# Fitting a helical minibinder to an SCP2 domain

The binder covers a largely hydrophobic surface on an SCP2 domain-containing protein from Gammaproteobacteria, where the target's N-terminal helix runs alongside a set of β-strands. The binder has 77 residues in three helices, with its second helix lying along this surface.

Target sequence: MKMTLLLIALGLKLQANALLDQSFRKKIRHINRIVVIKTADGKHSYSYLFRNNMIFCHPGSNKHATVELIWADPEKALQVMLSNEQLDTFSAMGKGELVIKGNFQDALWFTDIAT

Starting binder sequence: DKELEKLIKKFKKKPERHVKKESKGDDELKDMLELQANSVMDSVYLMIAEIEKYDPEEREKLAEELKEFIRSLMSIN

All structures and effects on binding here are computational predictions, not measurements. Each variant is made from the best design so far, the parent, and compared with it. Substitutions always refer to the binder.

## V40S+E65R

In variant V40S+E65R, predicted binding to the target is diminished. The parent's V40 rests against target Q15, while its E65 has no steady partner. The variant cannot be placed reliably on the target, so its contacts are unknown. Loss of the valine's nonpolar surface is a plausible cause, but the charge reversal may also contribute.

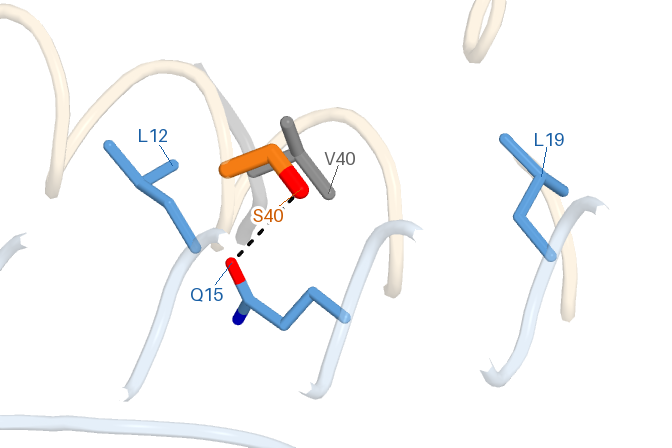
V40S beside target L12, Q15 and L19, with the old side chain in gray, the new one in orange and target residues in blue. These views use one predicted model apiece and draw its polar contacts as dashes; the description keeps to bonds found in a majority of the models.

## L66F+F69K

Carrying L66F+F69K, the binder is predicted to bind worse than the parent. On the parent's third helix, F69 covers target A9 and L66 makes no consistent contact. No dependable pose emerges for the variant. Lysine probably suits this nonpolar patch poorly, though its effect cannot be separated from the added bulk at binder position 66.

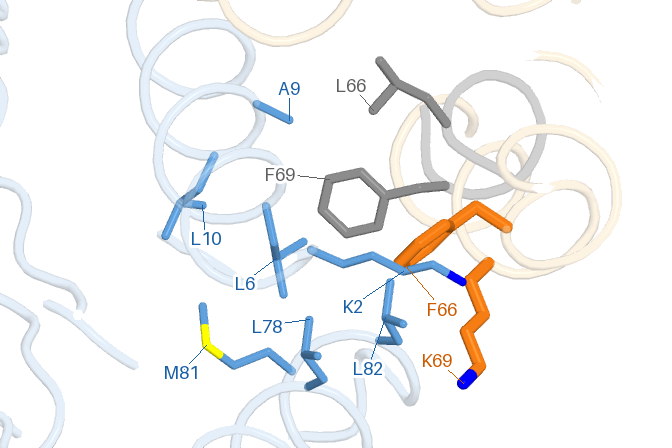
F69K and L66F, with the variant laid onto the parent's pose, near target L6, A9, L10 and L82.

## R17W+L62Q

With R17W+L62Q, the modelled association seems to hold. Binder position 17 has no steady target contact as either residue, and Q62 leans on target L5 as the leucine did, suggesting some tolerance there. Binder E50 loses touch with target I8. The starting design remains the parent.

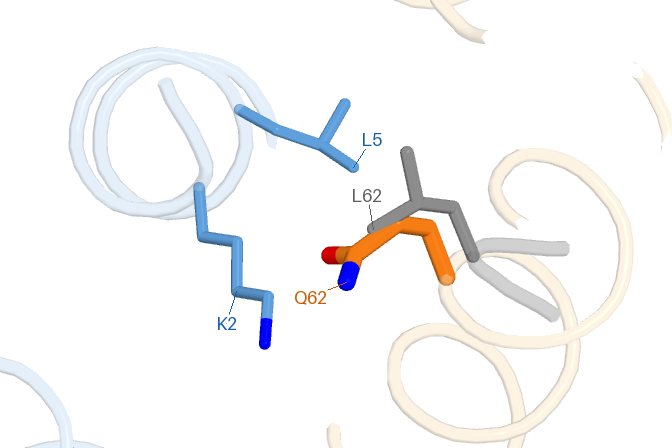
L62Q beside target K2 and L5.

## Y54L+F69W

The computed effect of Y54L+F69W is unfavorable for binding. In the parent, loop residue Y54 only grazes target K2, and F69 sits on target A9. The variant's placement is too uncertain to read. Tryptophan may be too large for the phenylalanine's site, but the loss of the tyrosine could matter too.

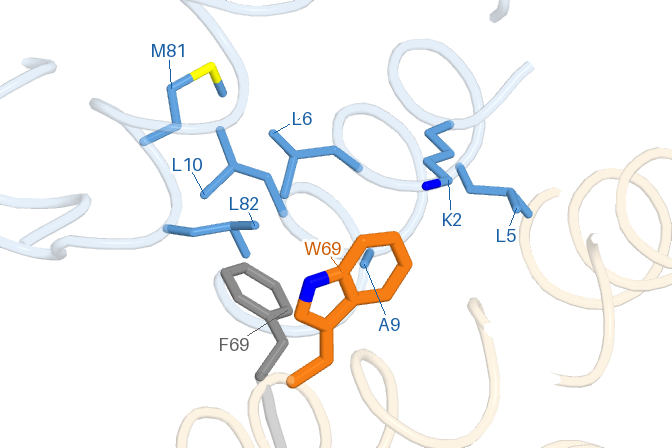
F69W among target L5, L6, A9, L10, M81 and L82.

## Q36N+S72A

Variant Q36N+S72A shows diminished predicted binding. Binder Q36 lies against target L19 and M54 and hydrogen-bonds to the backbone of target I55, whereas binder S72 has no regular contact. Asparagine keeps the amide but is one methylene shorter, so it may fail to reach the strand. With two substitutions and no trustworthy pose, that remains an inference.

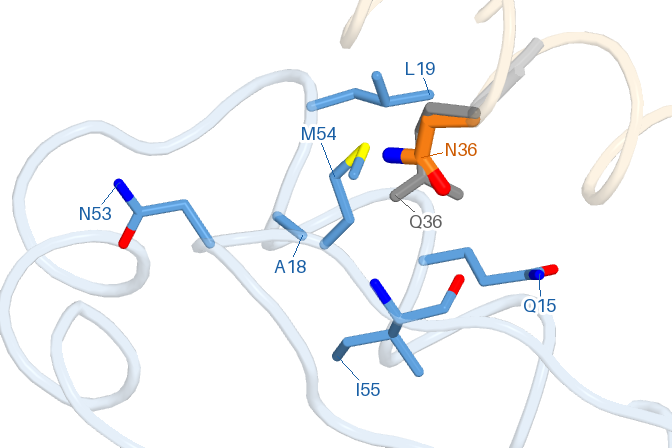
Q36N near target A18, L19, M54 and I55.

## E65L+L73F

Carrying E65L+L73F, the binder is expected to bind like the parent. Its F73 meets target K13 as the leucine did, and L65 brushes target L82 where the glutamate had no steady partner. Binder L66 and F69 also pick up target L5 and L10, respectively. This extra nonpolar contact brings no evident benefit, and neither substitution is kept.

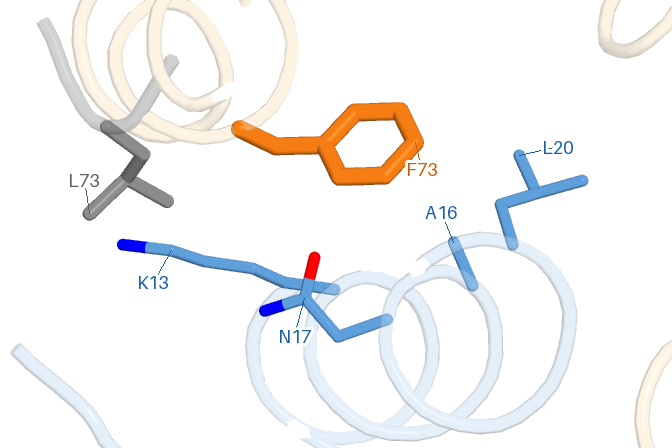
L73F, with the parent laid onto the variant's pose, near target K13, A16, N17 and L20.

## M47A+L62F

With M47A+L62F, the modelled association seems to improve greatly. Binder M47 presses on target L5, I8, A9 and L12, whereas alanine only skims L5, I8 and L12. Binder F62 keeps the leucine's contact with target L5 and adds target K2. Farther away, binder L33 gains target L19 and R25, binder L35 shifts from target F56 to M54, and binder E50 leaves target I8.

A residue with many contacts is not necessarily a good fit. Removing the methionine may let the helices settle differently while the aromatic ring adds packing nearby, although neither change is tested alone. Both are carried forward in the new parent.

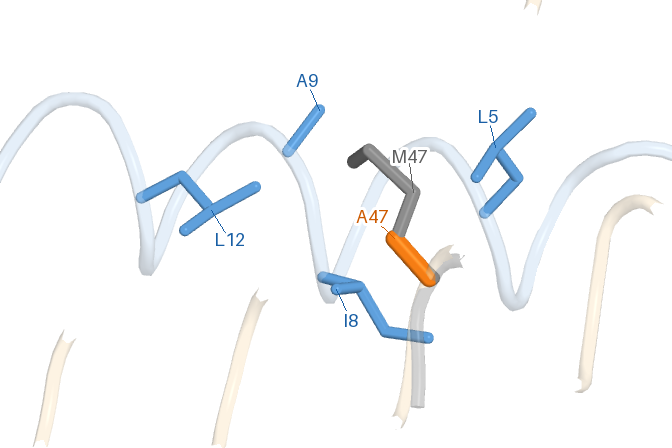
M47A facing target L5, I8, A9 and L12.

## L33Y+S39A

The predicted effect of L33Y+S39A is favorable for binding. Binder Y33 retains target L19 but gives up target R25, and binder A39 stays on target F56 without the serine's hydrogen bond to target Q15. The binder's first helix now engages: K14 meets target L20, P15 meets target L19, and H18 hydrogen-bonds to the backbone of that same L19.

These gains apparently outweigh the lost hydrogen bond and some lost packing elsewhere on target A16, A18 and L19. This variant becomes the parent.

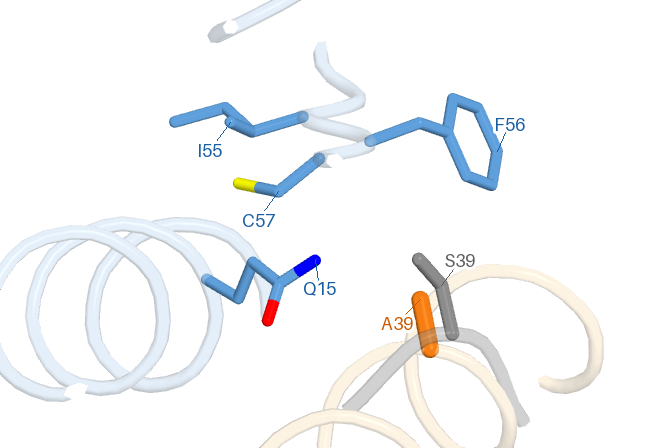
S39A beside target Q15, I55, F56 and C57.

## Y33F+V40I

In variant Y33F+V40I, predicted binding is diminished. Both residues keep their partners and add one, target R25 for F33 and target L19 for I40, and the binder's third helix gains contacts too. However, binder K14 and P15 lose their packing on target L20 and L19, and binder H18 loses its backbone hydrogen bond. The larger isoleucine or the missing hydroxyl may unsettle the first helix. The parent stays.

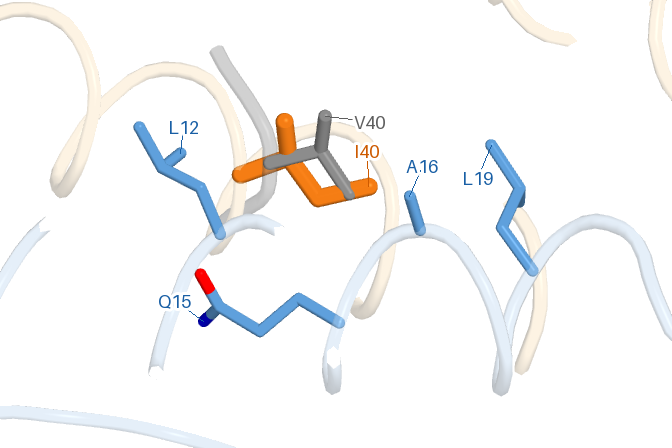
V40I near target L12, Q15, A16 and L19.

## L7E+I70L

Carrying L7E+I70L, the binder is predicted to bind much as the parent does. Its position 7 has no stable target contact before or after, and position 70 goes from none to a glancing touch on target L12. Both seem peripheral to the interface, and the pair is not retained.

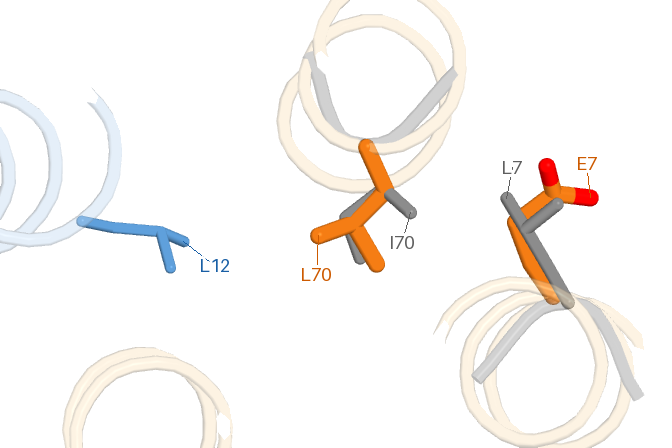
I70L and L7E shown with target L12.

## L35E+V44W

With L35E+V44W, the computed association seems to deteriorate. Binder L35 lies on target F56 in this parent, and glutamate lies on both M54 and F56, putting a charge against nonpolar side chains. Binder W44 meets target L12 as the valine did, with far more bulk.

Binder E22 and Y33 gain target R25, the former through a salt bridge, but binder H18 and Y33 lose their packing against target L19, and binder L73 leaves target L12. Either charge burial or crowding could be responsible, and the parent is unchanged.

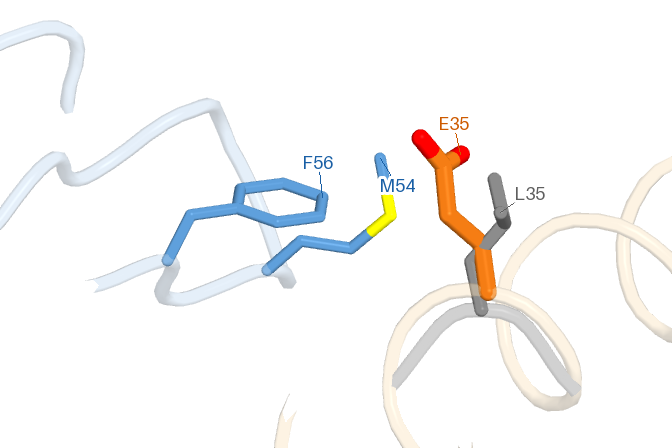
L35E against target M54 and F56.

## P15L+S43T

The modelled effect of P15L+S43T is favorable for binding. Binder L15 spans target L19 and L20, where proline reached only L19. Binder T43 preserves the serine's hydrogen bond to target Q15 and its contact with target L12, and adds target I8, presumably through the extra methyl group. Elsewhere, binder E22 forms a salt bridge with target R25, while Q36 and Y54 gain target A18 and M1, respectively.

Each substitution extends packing without sacrificing an existing partner, so either could account for the gain. Both pass into the new parent.

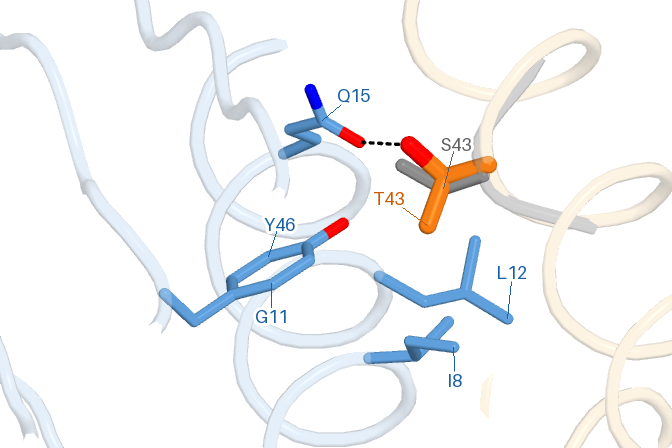
S43T among target I8, G11, L12, Q15 and Y46.

## E50P+I76Y

Variant E50P+I76Y has diminished predicted binding. Binder E50 lies across target T4, L5 and I8, of which proline keeps only L5. Proline may also distort the second helix, which would fit binder I51 leaving target L5 and binder Y54 losing its hydrogen bond to the backbone of target K2. Near the binder's C terminus, Y76 gains a hydrogen bond to target D21 but loses the isoleucine's packing on target A16 and L20. Neither substitution is kept.

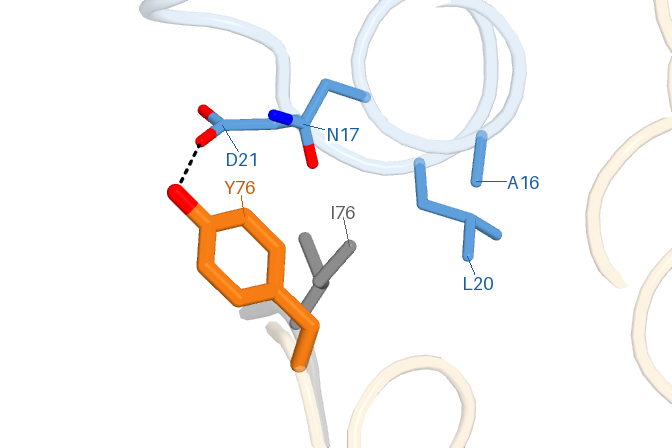
I76Y near target A16, N17, L20 and D21.

## A39I+F62A

Carrying A39I+F62A, the binder is expected to bind about as well as the parent, which stays in place. Binder I39 keeps target F56 and adds target Q15. Binder A62 loses target K2 and hardly reaches target L5, which binder Y54 now contacts. Binder Q36 and L46 lose target L19 and Y46, respectively. Either the phenylalanine ring is dispensable or the new packing compensates for its removal.

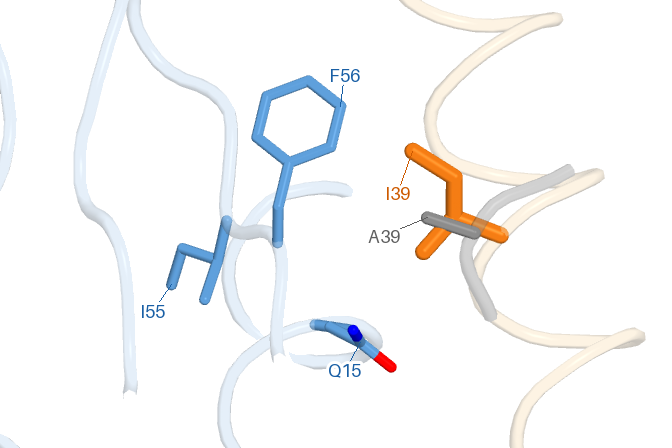
A39I beside target Q15, I55 and F56.

## E22Y+A39N

With E22Y+A39N, the predicted association seems to weaken. Binder E22 trades its salt bridge with target R25 for a tyrosine that only grazes target L19 and R25. Binder N39 stays on target F56 and adds hydrogen bonds to target Q15 and the backbone of target C57. Packing elsewhere shifts toward target F56 and N17 and away from A18 and Y46.

The new hydrogen bonds may not repay the cost of stripping water from the amide, or the lost salt bridge may dominate. The parent is retained.

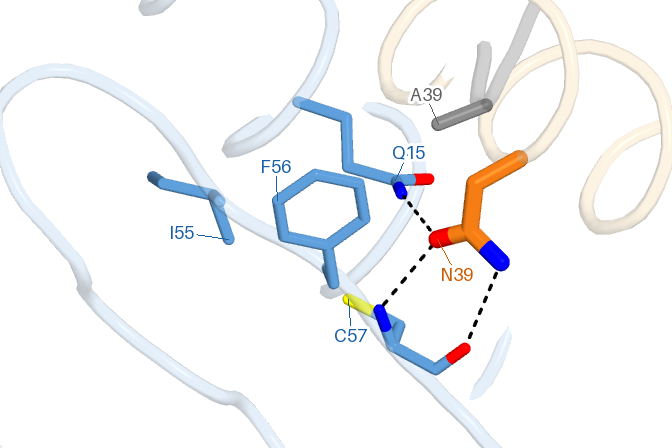
A39N beside target Q15, I55, F56 and C57.

## L46R+Y54H

The computed effect of L46R+Y54H is neutral for binding. Binder L46 nestles against target I8, Y46 and P59, and arginine replaces that packing with a hydrogen bond to the backbone of target C57. Binder H54 still touches target M1 but lacks the tyrosine's hydrogen bonds to the backbone of target M1 and K2. The contacts do not explain why these losses cost so little. The pair is not carried forward.

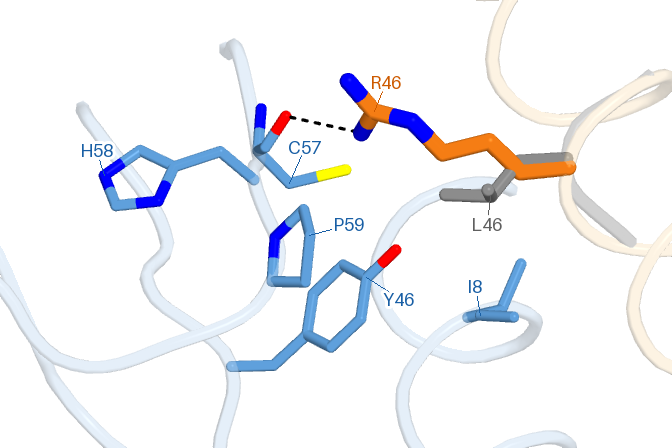
L46R near target I8, Y46, C57, H58 and P59.

## The final design: P15L+L33Y+S39A+S43T+M47A+L62F

The best design is the parent obtained with P15L+S43T. It is predicted to bind far better than the starting design, and its interface is modelled with confidence.

Final binder sequence: DKELEKLIKKFKKKLERHVKKESKGDDELKDMYELQANAVMDTVYLAIAEIEKYDPEEREKFAEELKEFIRSLMSIN

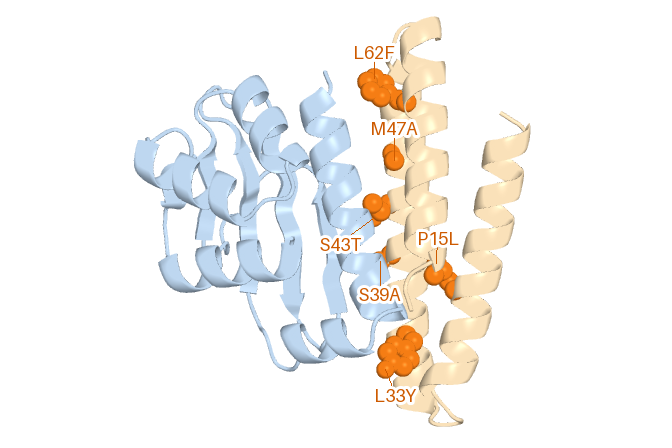
The whole final complex, with the target in pale blue, the binder in pale orange and side chains that differ from the start as orange spheres.

## What this target wants from a binder

The predictions favor a closely fitting, mostly nonpolar second helix with a few well-placed polar groups. Binder M32, L35 and A39 cover target M54 and F56, while V40, V44, L46, E50 and I51 follow the target helix from Q15 back to T4. Binder Q36 reaches the backbone of target I55, and T43 combines packing with a hydrogen bond to target Q15. The largest predicted gain pairs a small residue at binder position 47 with phenylalanine at 62, although 62 accepts other side chains. Binder position 39 appears to suit a nonpolar residue, either alanine or isoleucine.

They also favor support from both flanking helices. On one side, binder L15 and H18 gather around target L19 and L20, joined at L19 by Y33, and an acidic E22 pairs with target R25. On the other, the hydrophobic binder residues F69, L73 and I76 cover target A9, L12, A16 and L20.

Because substitutions come in pairs, the warnings are tentative. On the binder, the predictions argue against shortening Q36, replacing V40 with serine or isoleucine, putting charge at 35 or 69, placing tryptophan at 44 or 69, and introducing proline at 50. Added contacts alone are a poor guide, and the favored designs are those in which all three helices stay seated on the target.